The starting design is a helical minibinder of 70 residues that lies against its target, an addiction module antidote protein, mainly by way of its third helix. Every structure and binding outcome described here is computed rather than measured.

Target sequence: MGTGFQRVDLLAFDAADYLGSPEARADYMAAALEEGDASEIRRALNTVARSLGMTAVAEEAGLGRESLYKALGDNGNPEFVTVLKLMRAMGLKLSALPIDEG

Starting design: SNMTYEEMLEKLKEVLEDPNIPLEEKISTLKEVIKARREQKDEQPEEIQKQMGDMIAYAKAIIAQAKREQ

The two are predicted to dock like this:
């Protein structure tokens, strides 16, 4: 039992591998914004940034590469202005939708 | 209990990747996974919770794209 099956294979999924178009990146980010807490939203920004290339995103956002890694890392707490710069650098606009009531 | 998190990830991946499964069923499966996640969130290691969240976000993106192509 358990031979030939490893948890690593199930956990090999990386969403960044599937975000090759502007529409895919926007849909992915919107999904995270819909229900995600701050950590999930930050992780989604990291995933989109990785799909585009961290160096390229940092340059476009006017950030040092190390600063970008820190901002989007597990312990990051980027300022709201930083989040806006990153979204624009990744080709995304911030917008608002009403919350569905359950 | 119902599905484990690993079973949820596997089922969602299979459903999303199968072109013979209609969009309505993909949406239904996603809703089932989201509900199961809410019921089990505090029982899972943080790394597993992160992966489930990533997969759910990806599933929503795929469904949004499919709706535009419909």
């Amino acid at each position: 039992m358990g031979t030939g099956f490893q948890r690593v294979d199930l956990l090999a999924f990386d969403a960044a591998d599937y975000l090759g178009s502007p529409e895919a990146r926007a849909d992915y980010m919107a999904a995270a914004l819909e229900e995600g807490d701050a950590s999930e939203i930050r992780r989604a920004l990291n995933t989109v940034a990785r799909s585009l290339g961290m160096t390229a995103v940092a340059e476009e956002a006017g950030l040092g590469r190390e600063s970008l890694y820190k901002a989007l890392g597990d312990n990051g707490n980027p300022e709201f202005v930083t989040v806006l710069k990153l979204m624009r650098a990744m080709g995304l606009k911030l917008s608002a939708l009403p919350i569905d009531e359950g | 209990s119902n599905m484990t998190y690993e079973e949820m990830l596997e089922k969602l991946k299979e459903v999303l990747e199968d072109p013979n499964i209609p969009l309505e069923e993909k949406i239904s499966t996603l809703k089932e996974v989201i509900k199961a996640r809410r019921e089990q969130k505090d029982e899972q290691p943080e790394e597993i919770q992160k992966q489930m969240g990533d997969m759910i976000a990806y599933a929503k993106a795929i469904i949004a794209q499919a709706k535009r192509e419909q």

In the middle of binder helix 3, Met55, Ala57, Tyr58 and Ala61 cover an aromatic patch formed by target Phe13, Tyr18 and Tyr28. Salt bridges surround it: binder Lys50 pairs with target Asp74, Asp54 with target Arg43, Lys60 with target Glu34 and Glu35, and Arg68 with target Asp27. Binder Gln51 hydrogen bonds to the target backbone at Leu10 and Leu11, while helices 1 and 2 add further charge pairs.

The first candidate carries I34V, which shortens a helix 2 residue that has no lasting contact with the target. With this change, the starting design is predicted to be roughly matched as a binder. Valine is equally uninvolved, so the missing methyl group probably matters little. The starting sequence remains the working design.

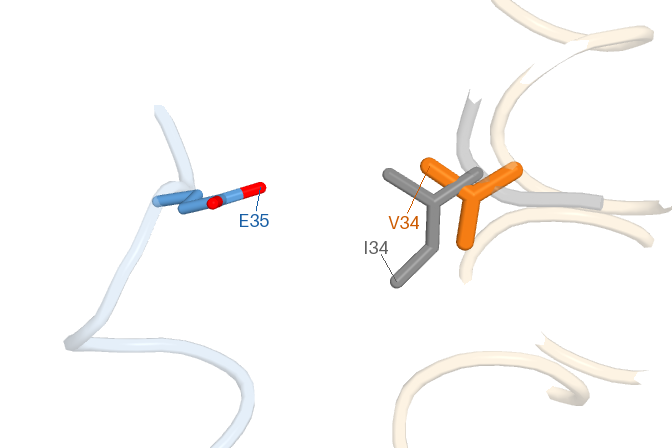
The I34V change beside target Glu35, with the old side chain in gray, the new one in orange and the target in blue. Only one of the repeated predictions is pictured each time, with dashes for its possible hydrogen bonds; the discussion ignores those that don't recur across predictions.

The next candidate combines K41L and A61N. Binder Lys41, on helix 2, has no regular partner, while Ala61 rests against target Asp27 and Tyr28. On evaluation, this binder is predicted to bind far more weakly than the working design. No reliable bound arrangement emerges. Asparagine may not fit where alanine did, although the two changes cannot be separated. Neither is kept.

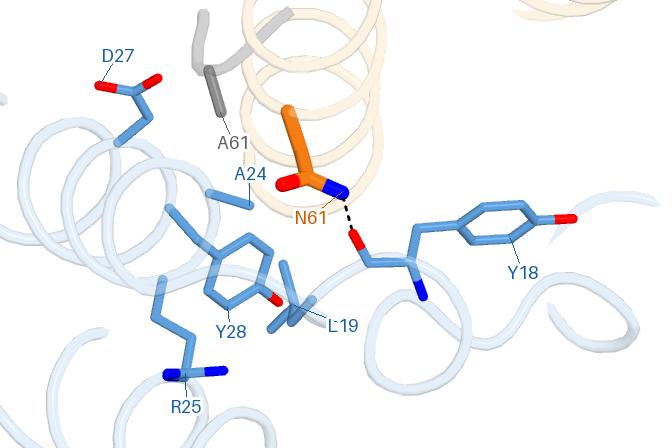
A61N among target Tyr18, Ala24, Asp27 and Tyr28.

A61E alters the same alanine, against target Asp27 and Tyr28, on its own. Carrying it, the binder is expected to attach less firmly. Its placement is again uncertain, but glutamate would plausibly crowd the site and bring a negative charge beside target Asp27. Alanine stays.

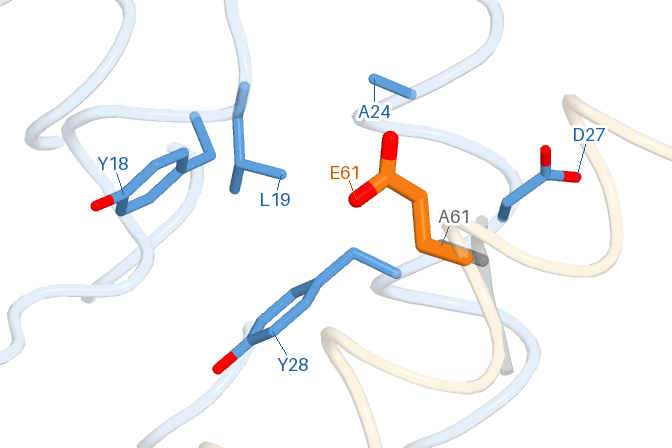
A61E with target Ala24, Asp27 and Tyr28 nearby.

K50I and A61R replace both that alanine and the helix 3 lysine that contacts target Arg43 and Asp74. Set against the working design, this variant is a far weaker binder in the prediction, with no trustworthy position on the target, and is discarded. Isoleucine cannot form the lysine's salt bridge. Arginine could complement target Asp27, so any harm it does more likely comes from bulk than from charge.

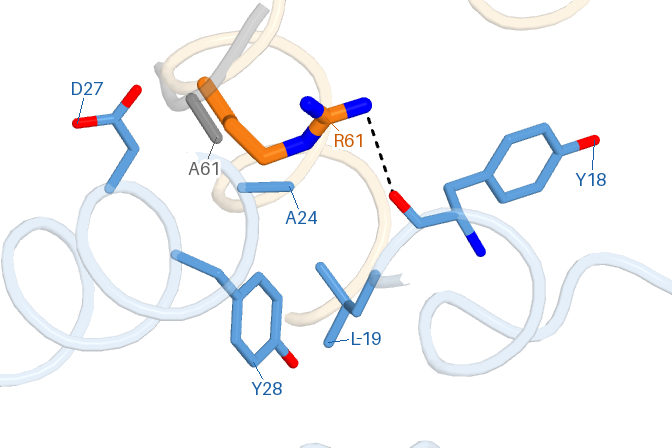
A61R alongside target Tyr18, Asp27 and Tyr28.

K41E reverses the charge of the unpartnered lysine on helix 2. The computed outcome is a complex of about the same stability. Glutamate finds no steady partner either, and binder Lys60 loses its salt bridge to target Glu35 at no evident cost. The change is not adopted.

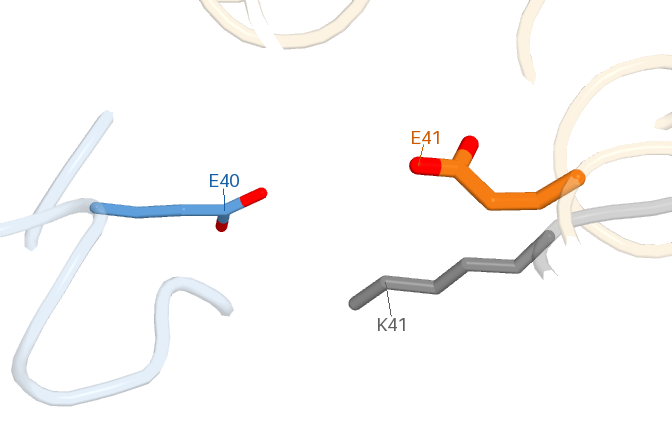
K41E near target Glu40.

Another candidate makes I48L and Y58L, both on helix 3. Binder Ile48 grazes target Arg7 and Leu11, and Tyr58 lies against target Phe13 and Tyr18. According to the structural model, the pair greatly increases binding. Binder Leu48 makes no persistent contact, whereas Leu58 keeps the tyrosine's partners and adds target Tyr28. A compact, wholly nonpolar side chain may settle better among these rings, which makes Y58L the likelier contributor, though it is not tested alone. This candidate becomes the working design.

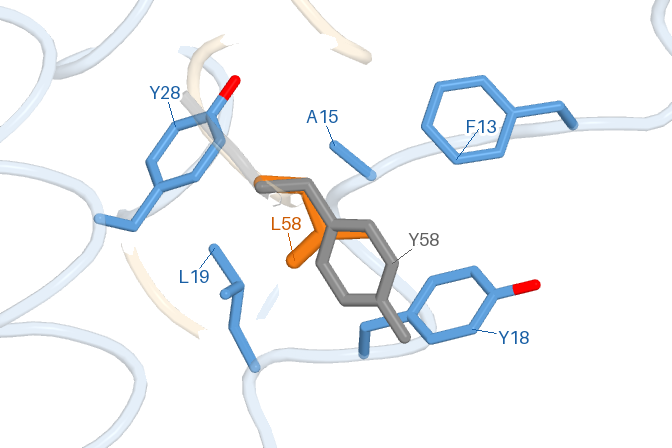
Y58L among target Phe13, Tyr18 and Tyr28.

M55Y and A57S alter nearby binder residues, which touch target Phe13 and Tyr28 respectively. If these changes are made, the working design is predicted to remain the better binder, so they are dropped. Each new residue keeps the same partner, but the binder shifts on the target. The rigid tyrosine may be awkward to accommodate, or the serine hydroxyl may suit the nonpolar surface poorly.

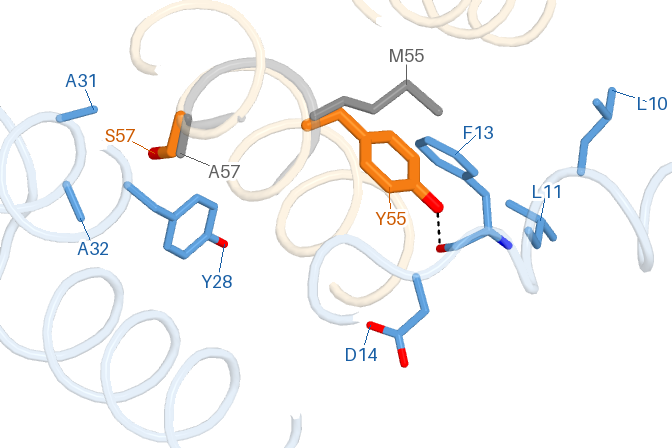
M55Y and A57S opposite target Phe13, Tyr28, Ala31 and Ala32.

M55Y is next paired with K50Q. Binder Met55 touches target Phe13, while Lys50 bridges to target Asp74 and lies against the like-charged target Arg43. Once evaluated, this candidate is predicted to bind far more weakly than the working design. Binder Gln50 hydrogen bonds to target Arg43, but the salt bridge is gone, and the binder moves, bringing its Leu9 and Gln51 onto target Leu10. The lost charge pair may compound a poor tyrosine fit. Both changes are set aside.

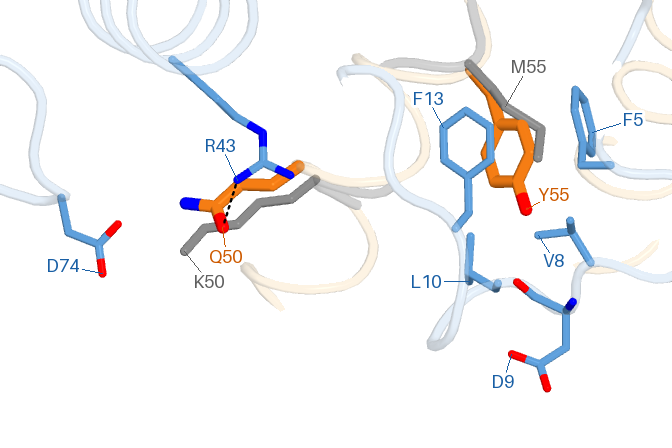
M55Y and K50Q with target Leu10, Phe13, Arg43 and Asp74.

L9F and E10K fall on helix 1, where binder Leu9 touches target Leu11 and Glu10 has no steady partner. With both, the binder is expected to attach more firmly. Its Phe9 only brushes target Leu10, and Lys10 stays free. The binder repositions, so that its Leu16 meets target Tyr18, its Arg37 parts from target Glu40 and its Ala61 from target Tyr28. These contacts do not clearly explain the gain. Both changes enter the working design.

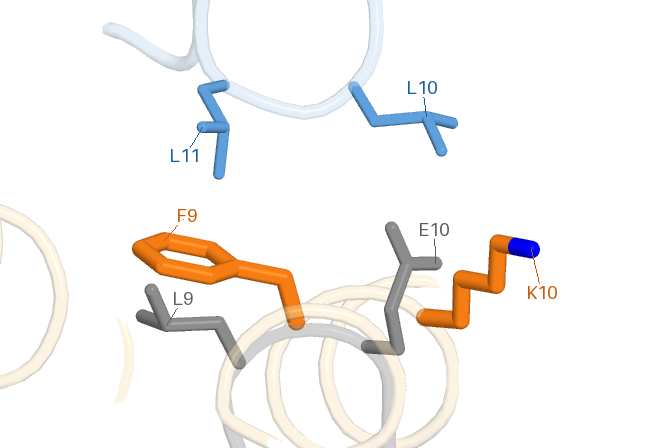
L9F and E10K beside target Leu10 and Leu11.

D54E and R68W alter the helix 3 residues that form salt bridges with target Arg43 and Asp27 respectively. The predicted outcome is a greatly destabilized complex. Binder Glu54 merely skims target Phe13, Ala15, Tyr28 and Thr47, and Trp68 finds no partner. Both bridges disappear, as does that between binder Lys50 and target Asp74, although binder Ala61 regains target Tyr28. The lost charge pairs are a likely cause, and the working design stands.

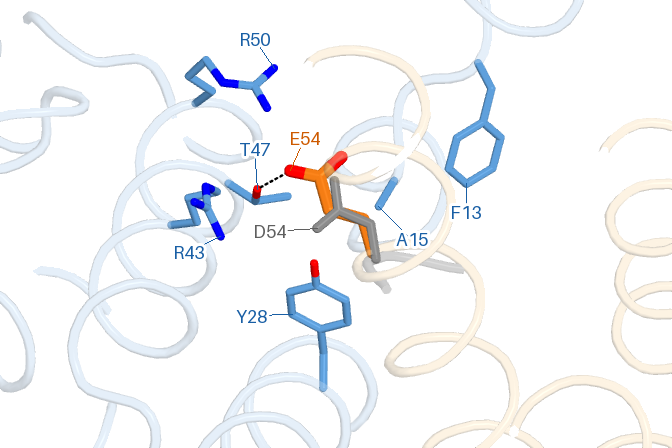
D54E amid target Phe13, Tyr28, Arg43 and Thr47.

D54F and Q65K replace the same aspartate, paired with target Arg43, and a helix 3 glutamine that just reaches target Asp27. In the structural model, binding is essentially unaffected. Binder Phe54 lies against target Phe13 and Arg43, and Lys65 bridges to target Glu23. Binder Leu16, Met55 and Ala61 also gain contact with target Phe13, Leu10 and Tyr28 respectively. These additions may offset the lost salt bridge. The candidate is not carried forward.

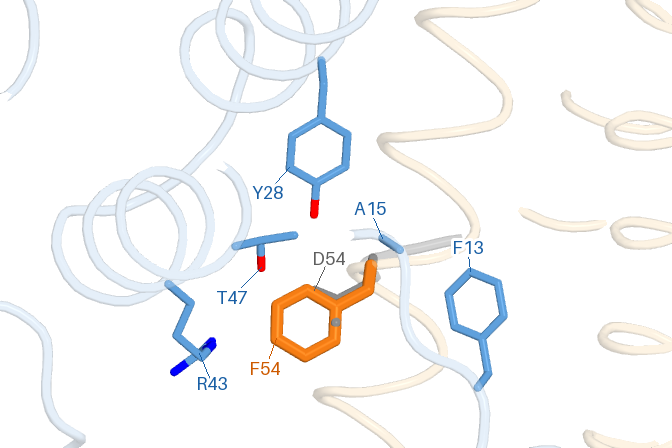
D54F with target Phe13, Tyr28 and Arg43.

F9L and L16F exchange side chains within helix 1, where binder Phe9 brushes target Leu10 and Leu16 rests on target Tyr18. Should the exchange go ahead, the working design is expected to be the better binder. Binder Leu9 still brushes target Leu10, but Phe16 loses hold of target Tyr18. The binder shifts, with its Lys60 reaching target Glu34 and its Ala61 target Tyr28. Either change could be responsible, perhaps by disturbing how helix 1 sits, and neither is retained.

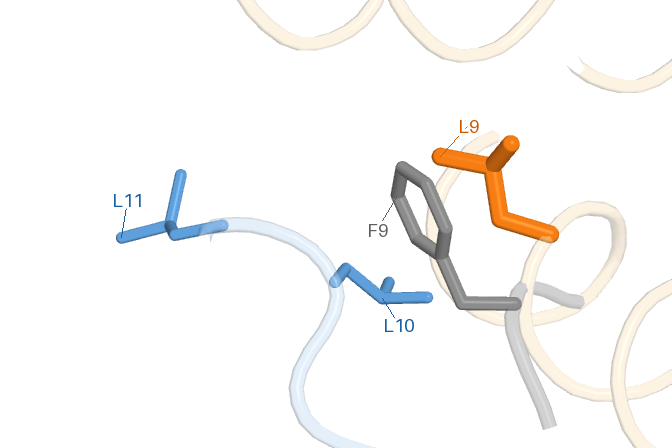
F9L next to target Leu10 and Leu11.

Q51M and A61F replace the glutamine that hydrogen bonds to the backbone of target Leu11 and the alanine against target Asp27. This binder is computed to bind far more weakly than the working design. It cannot be placed with confidence and is rejected. Methionine cannot supply the glutamine's hydrogen bond, and phenylalanine probably overfills binder position 61, consistent with the other enlargements there.

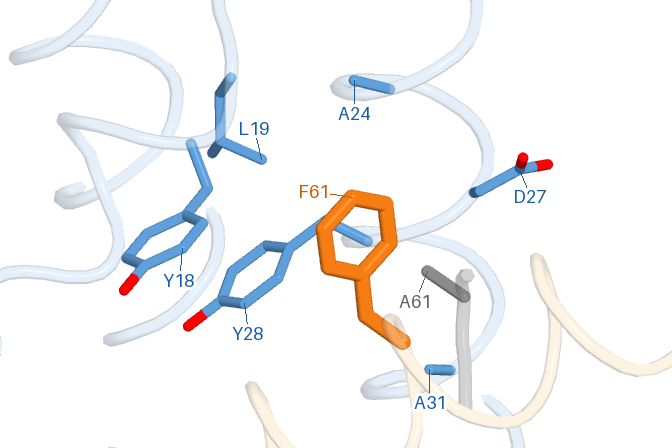
A61F among target Tyr18, Ala24, Asp27 and Tyr28.

A57L enlarges a different helix 3 alanine, the one lying against target Tyr28. Carrying this change, the binder is predicted to attach more firmly. Leucine keeps that contact and extends to target Ala31 and Ala32, apparently filling nonpolar space that alanine leaves empty. Binder Ala61 regains target Tyr28, while binder Leu16 leaves target Tyr18. Here the gain belongs to a single change, which joins the working design.

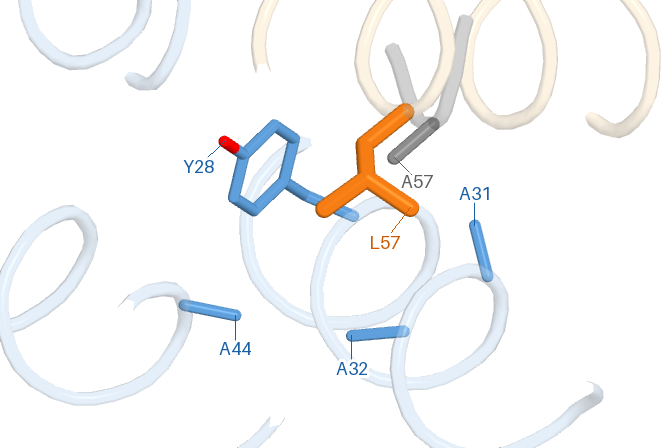
A57L facing target Tyr28, Ala31, Ala32 and Ala44.

N20D puts a charge on a binder loop residue that does not engage the target. Compared with the working design, the variant is modelled as a roughly equivalent binder. Aspartate also makes no contact, and its distance from the interface probably explains the indifference. Asparagine is retained.

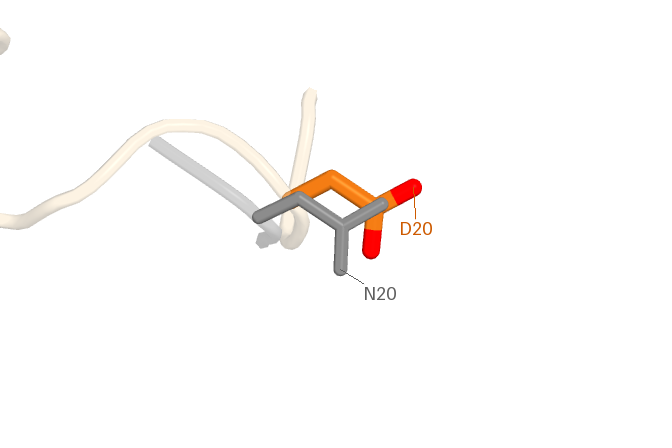
N20D, with no target residue close enough to be drawn.

K41G and M55L remove a side chain that now grazes target Glu40 and replace the methionine on target Phe13. The computed result is a more stable complex. Binder Gly41 makes no contact, and Leu55 stays on target Phe13, now joined by binder Lys13. Binder Gln51 settles against target Leu11, while it and binder Phe9 and Leu48 lose packing with target Leu10. Leucine may fit the ring more snugly than flexible methionine or bulky tyrosine, though the glycine could also contribute. Both changes are kept.

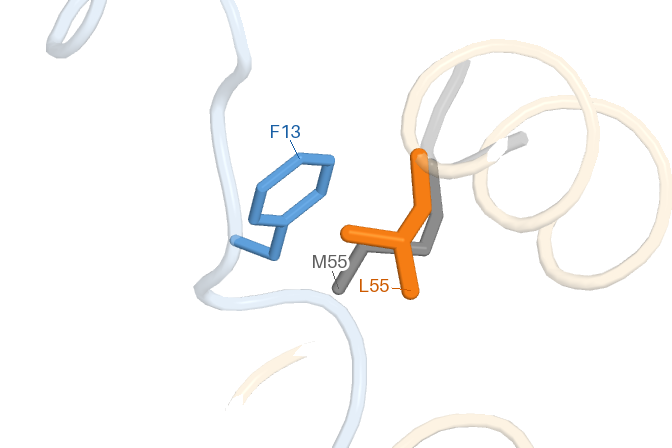
M55L against target Phe13.

F9L and R68A shorten binder Phe9, which by now lies on target Phe13, and binder Arg68, which pairs with target Asp27. The structural model indicates decreased binding. Neither replacement holds a contact with the target, so the loss could reflect the missing aromatic packing, the missing salt bridge or both. The working design is left as it is.

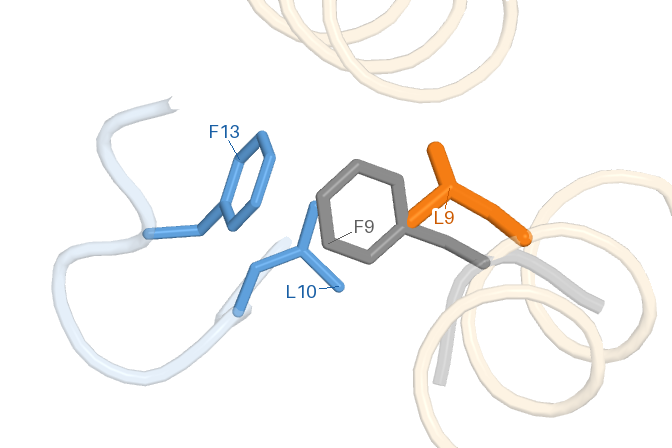
F9L near target Leu10 and Phe13.

The best design overall carries L9F, E10K, K41G, I48L, M55L, A57L and Y58L. Its interface is modelled with confidence, and it is predicted to bind far better than the starting design.

Final design: SNMTYEEMFKKLKEVLEDPNIPLEEKISTLKEVIKARREQGDEQPEELQKQMGDLILLAKAIIAQAKREQ

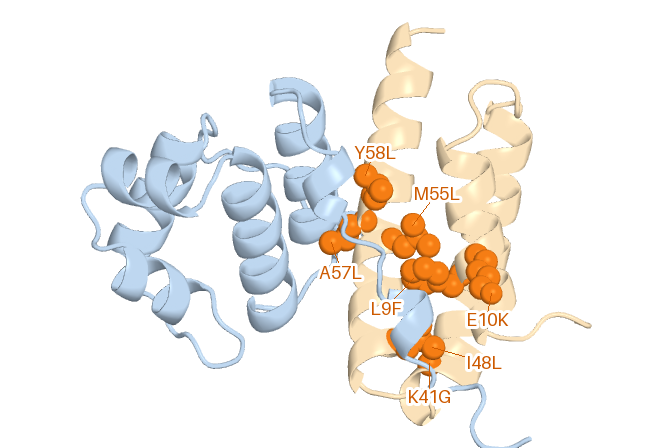
The whole final complex, with the target in pale blue, the binder in pale orange and the side chains that differ from the start as orange spheres.

Against this target, the predictions favor a helix that presents medium-sized nonpolar side chains to the aromatic patch. Leucine serves at binder position 55 against target Phe13, at 58 among target Phe13, Tyr18 and Tyr28, and at 57 across target Tyr28, Ala31 and Ala32, with only the last tested in isolation. Helix 1 supports this core, and phenylalanine appears preferable to leucine at binder position 9. Binder position 61 is best left as alanine.

Around the core, the predictions favor keeping complementary polar groups: binder Gln51 for the target backbone at Leu11 and Phe13, Lys50 for target Asp74, and Arg68 for target Asp27. Binder position 54 can meet target Arg43 with aspartate, though phenylalanine is tolerated alongside Q65K. The changes to avoid, judged mostly from paired substitutions, are any enlargement at binder position 61, tyrosine at 55, serine at 57, and the removal of those polar contacts with nothing to replace them.